# Reading an antibody interface on a DprA winged helix domain

An arginine on one of the target's helices is surrounded by residues from both chains of the starting antibody Fv. The target is a DprA winged helix domain-containing protein from Chloroflexota.

Target sequence: MPRREWSRPFPEIKAQILRVLQTDTAHSSDTLVQATGLPFEDVISALRMLRHSGELDFEPEWAGEGVMSAAHNVRLREPNPSSQDH

Starting Fv: VH: QVQLQQSGAELVKPGASVKLSCKASGYTFTSYSMNWVRQRPEQGLEWIGWIWPRFDVSQYNEKFKGKATLTTDTSSSTAYMQLSRLTSEDSAVYFCAREQGRNLFAYWGQGTLVTVSA VL: DIVMTQSPATLSVTPGDRVSLSCRASQSISNYLHWYQQKSHESPRLLIKYASQSVSGIPSRFSGSGSGSDFTLSINSVEPEDVGVYYCQNALSTSATFGAGTKLELK

Predicted complex (target, then binder):
């Protein structure tokens, strides 16, 4: 596949986003930009890829034909629930 | 109760490598990232990097790229840090710490002393 | 990179004193700051999370305040077991940056 025009290697972008989501609190694309320091375009593109791959979810906000202007309620997708630790 | 049990002290020669371990219990190992922190004598805490087994991702402090390598073994709930090409500057106590997000290190291992001596 | 600056480097106190330890971030980090205590030959211990939130098992004499770039850890009546080094930690950035620490010692 063609490489995207990322500001840095995608694995680094992915790691930074996932680390911020390692909380009980849902985030938005804006809070992710603030927390990671990544460009907005990198955050939006990475969120779409990670949602497609099933690693996270969010509610998109659209500004037109296929242009996502924000993502809301960004959270990690839960794996299958495990047994309660005892 | 969450526990992080680190491997014992290491005495090594310059140029060698060492692999430190941090065995976790009391929680689902893959659900949380594991961080590593260095503390040299009379110095503060230096974050080395983190690894999150669930997503197979890691991030390193630029200072430690090429020095530290983080891995995990999920079957034994153990995180590892390999330190390579050791010098006297690497003599320190090394801690593992479980993160709960936003760099919140609520659980720490007891630390492993590494002494690099000619 | 966000630099965390702690002052003073050393604070000599008498039991019963009310003390304040300062931490300043080089740019705003909102309330994303944690405080840790490290006693001699021990691992760090989380004292205060998110600038001002209490942590279970930590004595109530410890409190945190501040937001933005200026933060304070207060001990309202120092006890002898409080001797140790206190670190602030940037919790906004994906890199876990610590201040250099403030050593609390008895006079």
């Amino acid at each position: 596949m063609p490489r995207r025009e990322w500001s840095r290697p995608f694995p680094e972008i992915k790691a930074q986003i996932l680390r911020v989501l390692q909380t009980d609190t849902a985030h938005s694309s804006d809070t992710l930009v603030q927390a990671t320091g990544l460009p907005f375009e990198d955050v939006i593109s990475a969120l779409r890829m990670l949602r497609h791959s099933g690693e996270l979810d969010f509610e998109p906000e659209w500004a037109g034909e296929g242009v996502m202007s924000a993502a809301h309620n960004v959270r990690l997708r839960e794996p299958n629930p495990s047994s309660q630790d005892h | 109760q969450v526990q992080l049990q680190q491997s014992g002290a290491e005495l090594v020669k310059p140029g060698a490598s060492v692999k430190l371990s941090c065995k976790a219990s009391g929680y689902t190992f893959t659900s949380y990232s594991m961080n590593w922190v260095r503390q040299r004598p009379e110095q503060g805490l230096e974050w080395i990097g983190w690894i999150w087994p669930r997503f197979d991702v890691s991030q390193y402090n630029e200072k430690f790229k090429g020095k530290a390598t983080l891995t995990t073994d999920t079957s034994s709930s153990t995180a590892y840090m390999q330190l390579s090409r050791l010098t006297s500057e690497d003599s320190a106590v090394y801690f593992c710490a479980r993160e709960q997000g936003r760099n919140l290190f609520a659980y720490w291992g007891q630390g492993t002393l590494v002494t690099v001596s000619a | 990179d966000i630099v965390m600056t702690q002052s003073p480097a050393t604070l000599s106190v008498t039991p019963g004193d009310r003390v304040s330890l300062s931490c300043r971030a080089s740019q705003s980090i909102s309330n994303y700051l944690h405080w840790y205590q490290q006693k001699s030959h021990e691992s760090p211990r989380l004292l205060i999370k998110y600038a001002s939130q209490s942590v279970s098992g930590i004595p109530s004499r410890f409190s945190g305040s501040g937001s933005g770039s200026d933060f304070t850890l207060s001990i309202n009546s120092v006890e002898p077991e409080d001797v140790g080094v206190y670190y602030c930690q940037n919790a906004l950035s994906t890199s876990a940056t610590f201040g250099a620490g403030t050593k609390l010692e008895l006079k």

All structures and outcomes here are computed, and none has been confirmed by experiment. Residues are numbered sequentially along each chain. Each design is built on and compared with the baseline, the best design so far.

## Design 1

Q: Is heavy-chain S33D predicted to bind worse than the baseline?

A: Yes, worse. Ser33, in CDR-H1, hydrogen-bonds to target Gln22 through both backbone and side chain. The aspartate variant has no reliable pose, so contacts cannot explain the loss.

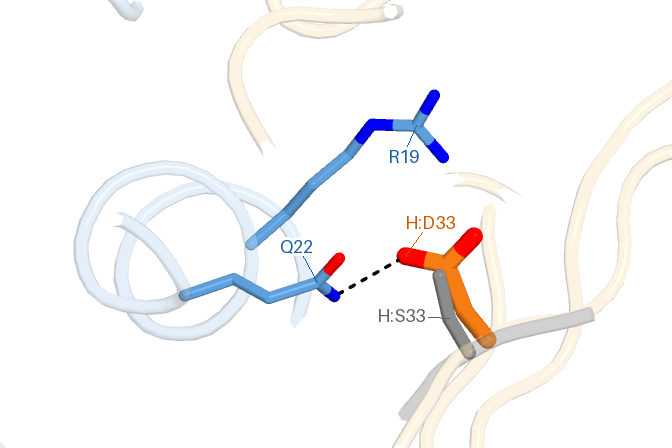
Heavy-chain S33D near target Arg19 and Gln22, with the old side chain gray, the new one orange and target residues blue. These views use one predicted model apiece and draw its polar contacts as dashes; the discussion ignores those that don't recur across predictions.

## Design 2

Q: Does heavy-chain N35Q with light-chain L92I gain or lose predicted affinity?

A: It loses affinity. Heavy-chain Asn35 hydrogen-bonds to target Arg19, and light-chain Leu92 rests against target Ala35. The longer amide or the shifted branch could fit poorly, but the new pose is uncertain.

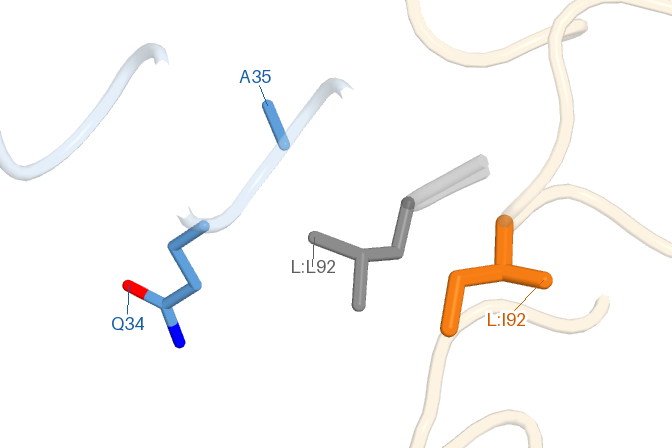
Light-chain L92I near target Gln34 and Ala35.

## Design 3

Q: How would heavy-chain S58T change modelled engagement with the target?

A: It leaves engagement about the same. Both residues only graze target Ala15 from CDR-H2, so the added methyl probably has little to do. The baseline stays.

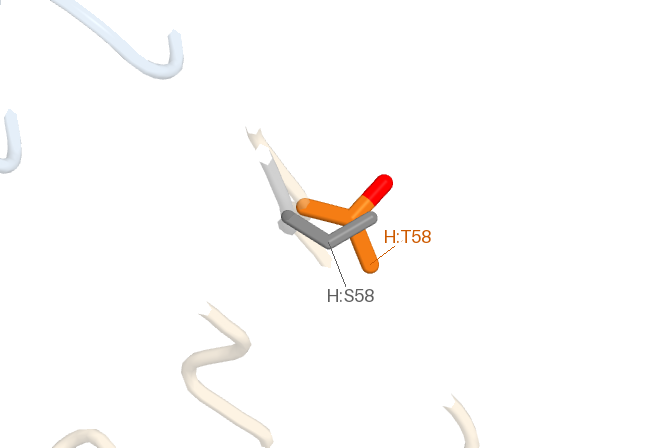
Heavy-chain S58T, with no target residue close enough to draw.

## Design 4

Q: Should we expect heavy-chain F55M to bind worse than the baseline?

A: Yes, worse. Phe55, in CDR-H2, lies against target Leu18, Glu55 and Leu76. Flexible methionine may cover this patch less well than a flat, nonpolar ring, though no dependable pose confirms that.

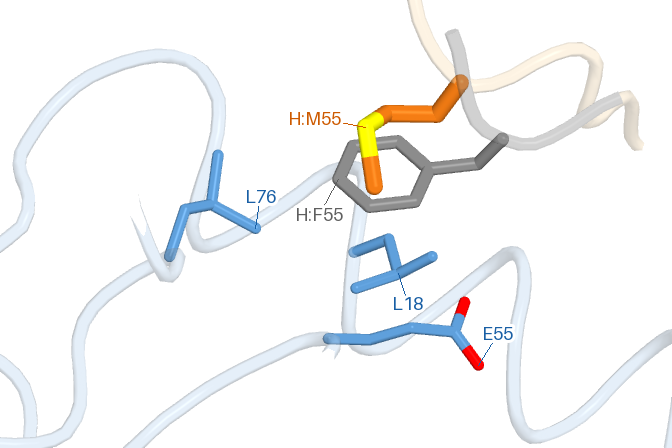
Heavy-chain F55M near target Leu18, Glu55 and Leu76.

## Design 5

Q: Does predicted affinity rise or fall with heavy-chain Y32F/S33H/S58L/G101R?

A: It falls. Ser33 and the Gly101 backbone hydrogen-bond to target Gln22, while Tyr32 and Ser58 hardly reach the target. Larger side chains might crowd target Gln22, but the pose is unresolved and no single mutation can be blamed.

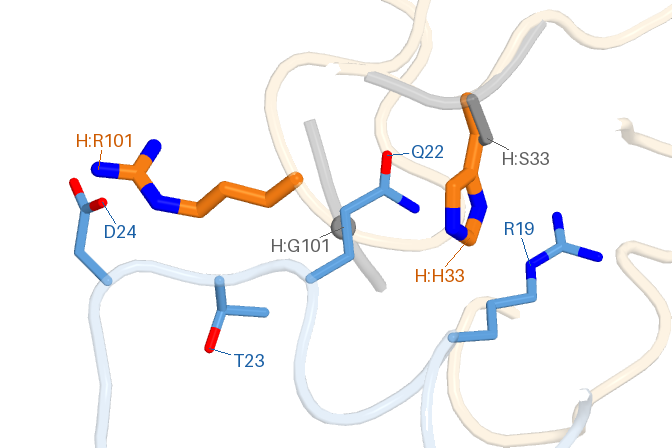
Heavy-chain G101R/S33H, laid onto the baseline pose, near target Arg19, Gln22, Thr23 and Asp24.

## Design 6

Q: What does heavy-chain S31R/V57M/R102V with light-chain S93T do to modelled engagement?

A: It strengthens engagement, and this becomes the baseline. Heavy-chain Arg31 forms a salt bridge with target Asp24, where serine had no steady contact. Met57 keeps valine's packing on target Lys14, Ala15 and Leu18. In CDR-H3, Val102 settles against target Val20 and Ala35, a nonpolar patch that arginine only brushed.

Light-chain Thr93 goes beyond serine's glancing contact, packing on target Gln16 and Arg19 and making a backbone hydrogen bond with target Ala35. The pose also shifts, so the credit stays with the group.

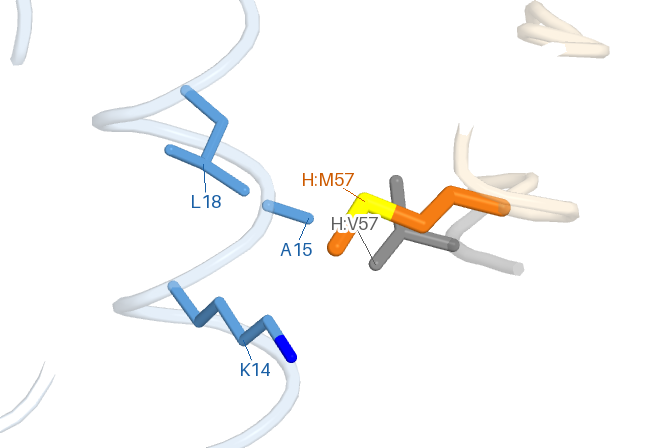
Heavy-chain V57M near target Lys14, Ala15 and Leu18.

## Design 7

Q: On this baseline, is heavy-chain S33D expected to bind worse?

A: Yes, far worse. Ser33 still hydrogen-bonds to target Gln22, and the variant has no trustworthy pose. Heavy-chain Glu99 already pairs with target Arg19, so a second acid nearby may be unwelcome.

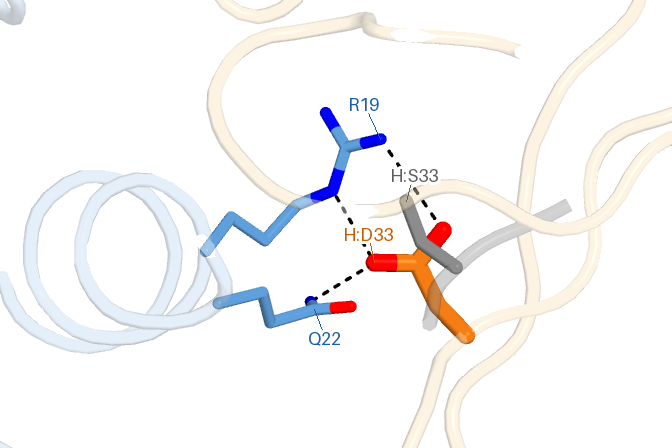
Heavy-chain S33D near target Arg19 and Gln22.

## Design 8

Q: Does heavy-chain R31K/R54Y gain or lose computed affinity?

A: It loses a great deal. Arg31 pairs with target Asp24, while Arg54 packs on target Leu76 and Pro79 and hydrogen-bonds to the target Arg77 backbone. Either replacement could disturb these contacts, and no clear pose emerges to show which.

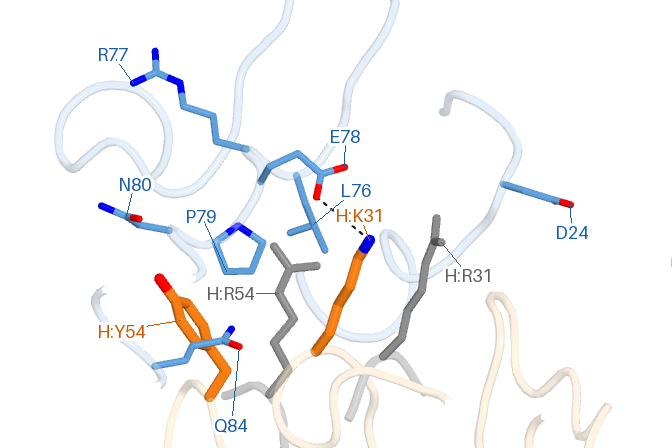
Heavy-chain R31K/R54Y near target Asp24 and Leu76 through Asn80.

## Design 9

Q: How would heavy-chain R31P/F55Y with light-chain Y32L/T94G change predicted engagement?

A: It weakens engagement sharply. Heavy-chain Pro31 gives up the salt bridge to target Asp24, and Tyr55 loses phenylalanine's packing on target Leu18 and Leu76. Light-chain Leu32 keeps target Ala35 but loses Gln34.

Light-chain Thr94, in CDR-L3, packs on target Arg8, Gln16, Thr36 and Leu38 and hydrogen-bonds to the target Thr36 backbone. Glycine merely brushes target Gln16. Any of these losses could contribute.

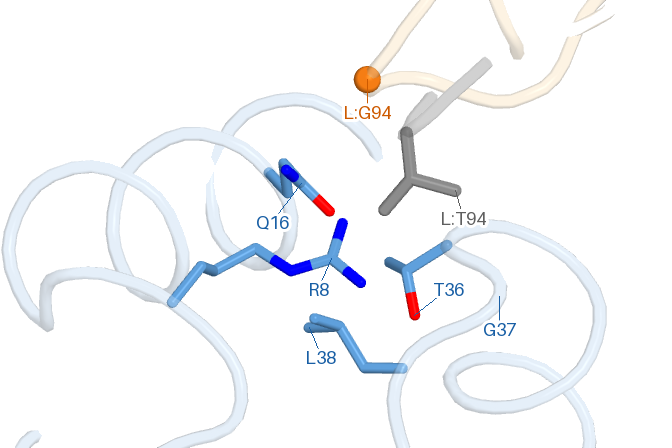
Light-chain T94G near target Arg8, Gln16, Thr36, Gly37 and Leu38.

## Design 10

Q: Is heavy-chain W50S predicted to bind worse than the baseline?

A: Yes, far worse. Trp50, in CDR-H2, lays its broad ring against target Ala15 and Arg19. Little serine probably leaves a gap, although its pose is uncertain.

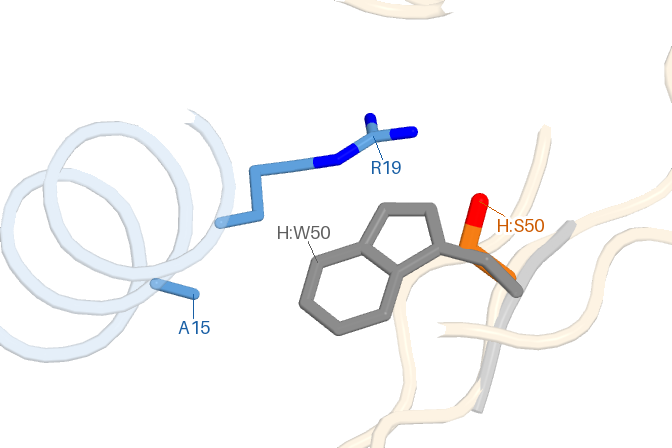
Heavy-chain W50S, laid onto the baseline pose, near target Ala15 and Arg19.

## Design 11

Q: Does heavy-chain Y32L gain or lose predicted affinity?

A: It gains affinity and becomes the baseline. Leucine packs against target Gln22, which tyrosine only skimmed. The closer fit seems to outweigh a lost hydrogen bond between heavy-chain Glu99 and that glutamine.

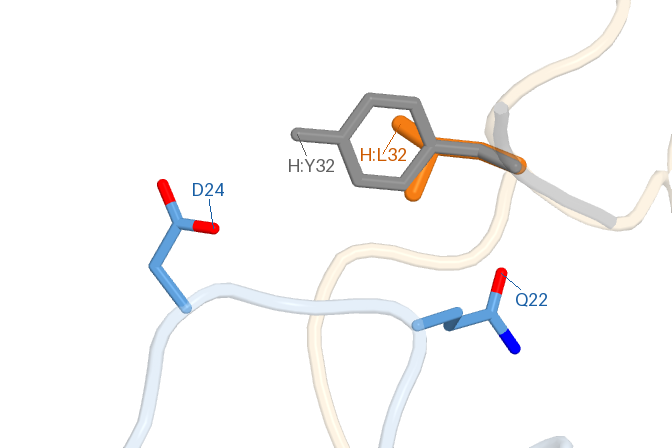
Heavy-chain Y32L near target Gln22 and Asp24.

## Design 12

Q: How would heavy-chain L32Y/R54F/M57V with light-chain T93S alter modelled engagement?

A: It weakens engagement greatly. Three mutations restore starting residues at positions that touch target Gln22, Lys14, Ala15, Gln16 and Ala35. The phenylalanine side chain also cannot donate heavy-chain Arg54's hydrogen bond to the target backbone. No reliable pose separates these effects.

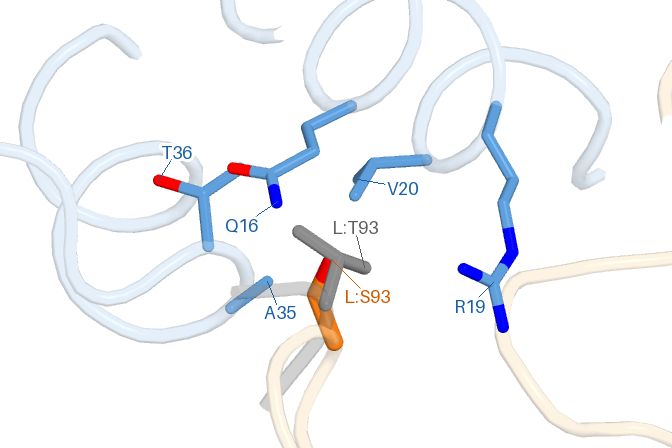
Light-chain T93S near target Gln16, Arg19, Val20, Ala35 and Thr36.

## Design 13

Q: Should we expect heavy-chain E99T with light-chain L92Q to bind worse than the baseline?

A: No, it should bind better, and it becomes the baseline. In CDR-H3, heavy-chain Thr99 trades glutamate's salt bridge with target Arg19 for a hydrogen bond, and still packs on target Gln22.

Light-chain Gln92 keeps leucine's contact with target Ala35, and its amide adds a hydrogen bond to the target Gln34 backbone. Neighboring Thr93 gains one to the target Gln16 backbone. These bonds may explain the gain, but neither mutation is tested alone.

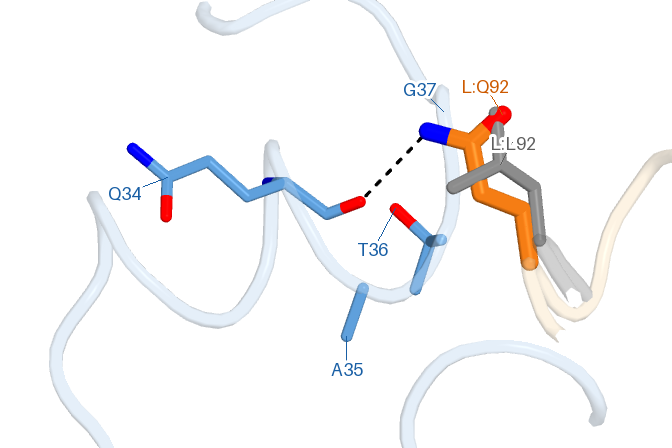
Light-chain L92Q near target Gln34, Ala35, Thr36 and Gly37.

## Design 14

Q: Does computed affinity rise or fall with heavy-chain R54Y?

A: It falls steeply. Arg54 packs on target Leu76 and hydrogen-bonds to the target Arg77 backbone. The variant's pose is unresolved, but all the aromatic replacements here fare badly, suggesting that this loop suits a long, flexible donor.

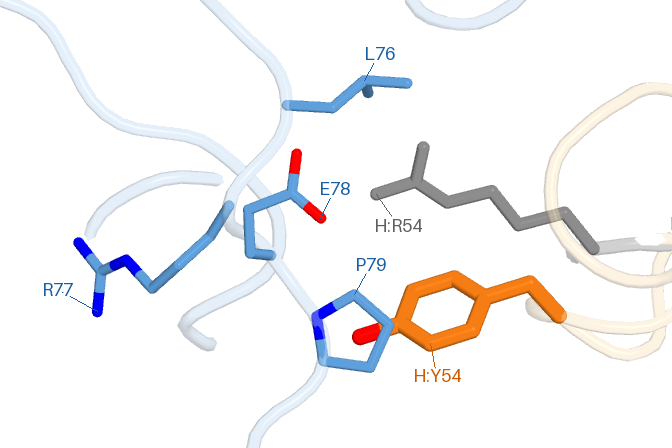
Heavy-chain R54Y near target Leu76, Arg77, Glu78 and Pro79.

## Design 15

Q: How would heavy-chain S33Q change predicted engagement?

A: It weakens engagement severely. Ser33 now hydrogen-bonds to both target Arg19 and Gln22. Glutamine may be too long for that space, though there is no dependable pose to check.

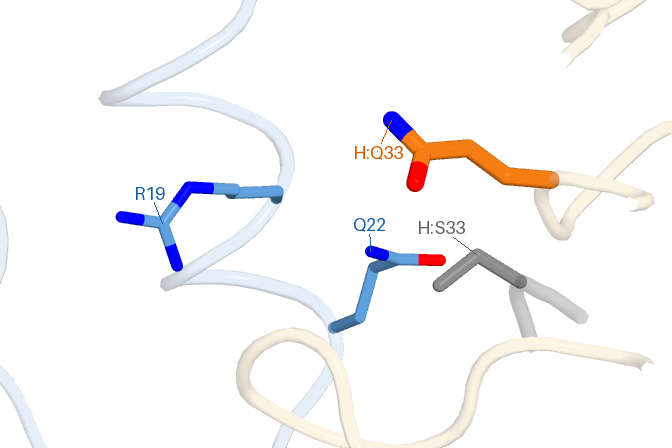
Heavy-chain S33Q near target Arg19 and Gln22.

## Design 16

Q: On the current baseline, is heavy-chain S33D expected to bind worse?

A: No, it should bind better, and it becomes the baseline. Asp33 keeps both hydrogen bonds to target Gln22 and forms a salt bridge with target Arg19, while heavy-chain Asn35 and Thr99 lose their bonds to that arginine.

The same mutation loses in designs 1 and 7, where heavy-chain Glu99 is present. Target Arg19 may accommodate only one acidic partner, although the baselines differ elsewhere too.

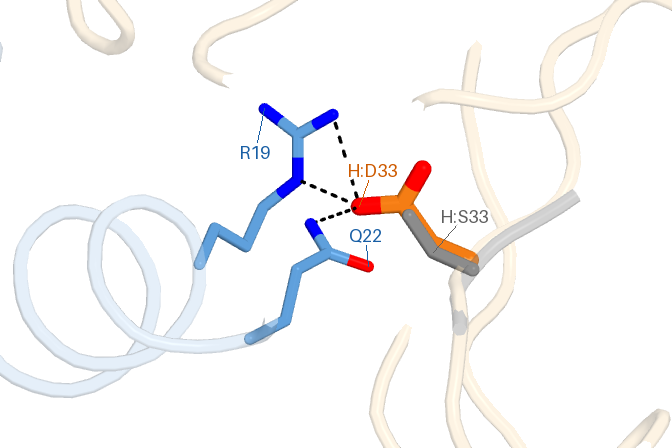
Heavy-chain S33D near target Arg19 and Gln22.

## Design 17

Q: Does heavy-chain L32V/N103K with light-chain T93S/T94V gain or lose predicted affinity?

A: It loses heavily. Heavy-chain Val32 still packs on target Gln22, but Lys103 replaces a hydrogen bond to target Arg19 with a nearby like charge.

Light-chain Ser93 loses threonine's hold on target Gln16 and Ala35. Val94 lacks a hydroxyl and lies against target Glu12 and Gln16, without the bonds to target Thr36. Repulsion and lost hydrogen bonds both plausibly contribute, despite a few new contacts elsewhere.

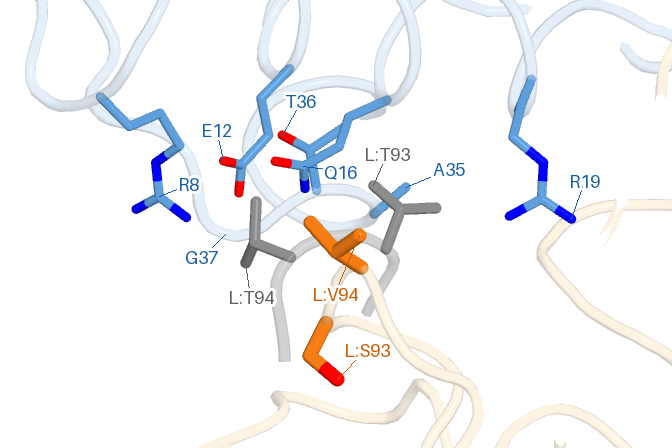
Light-chain T94V/T93S near target Arg8, Glu12, Gln16, Arg19, Ala35 and Thr36.

## Design 18

Q: What does heavy-chain D33L do to modelled engagement?

A: It weakens engagement greatly. Leucine packs on target Arg19 and keeps the backbone bond to target Gln22, but the salt bridge and side-chain hydrogen bond vanish. Heavy-chain Arg31 also loses its salt bridge, now with target Glu78. Similar shape apparently cannot replace aspartate's polar contacts.

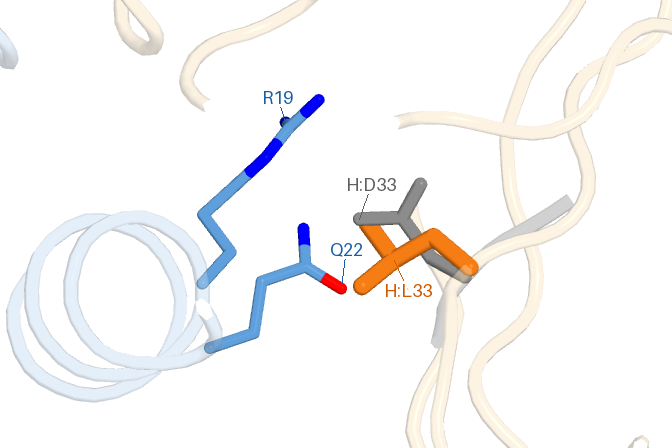
Heavy-chain D33L near target Arg19 and Gln22.

## The best design

Design 16 is the best overall. It carries heavy-chain S31R/Y32L/S33D/V57M/E99T/R102V and light-chain L92Q/S93T, and is predicted to bind far better than the start, with a confidently modelled interface.

Final Fv: VH: QVQLQQSGAELVKPGASVKLSCKASGYTFTRLDMNWVRQRPEQGLEWIGWIWPRFDMSQYNEKFKGKATLTTDTSSSTAYMQLSRLTSEDSAVYFCARTQGVNLFAYWGQGTLVTVSA VL: DIVMTQSPATLSVTPGDRVSLSCRASQSISNYLHWYQQKSHESPRLLIKYASQSVSGIPSRFSGSGSGSDFTLSINSVEPEDVGVYYCQNAQTTSATFGAGTKLELK

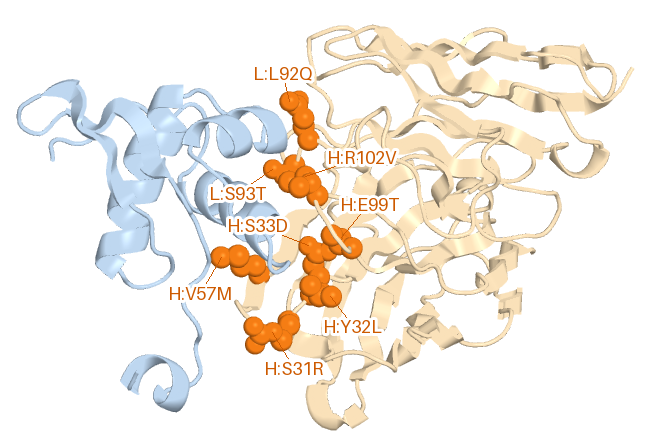
The final complex, with the target pale blue, the binder pale orange and side chains that differ from the start as orange spheres.

## What this target wants

Around target Arg19 and Gln22, the predictions favor one short acid at heavy-chain 33, with neutral Thr99 and Asn103 nearby and Leu32 against the glutamine.

They favor heavy-chain Trp50, Trp52, Phe55 and Met57 over the helix face from target Lys14 to Gln22 and the adjoining Leu76, with Val102 on target Val20 and Ala35. Heavy-chain Arg54 and Arg31 suit the target's Arg77 backbone and Glu78. Light-chain Gln92, Thr93 and Thr94 combine packing with hydrogen bonds to target Gln16 and the backbone from Gln34 to Thr36, though their support comes only from combined mutations.

On the heavy chain, the predictions disfavor Asp33 together with Glu99, a long or nonpolar residue at 33, serine at 50, an aromatic at 54 and methionine at 55. Less certainly, they argue against a positive charge beside target Arg19 and against replacing the two light-chain threonines.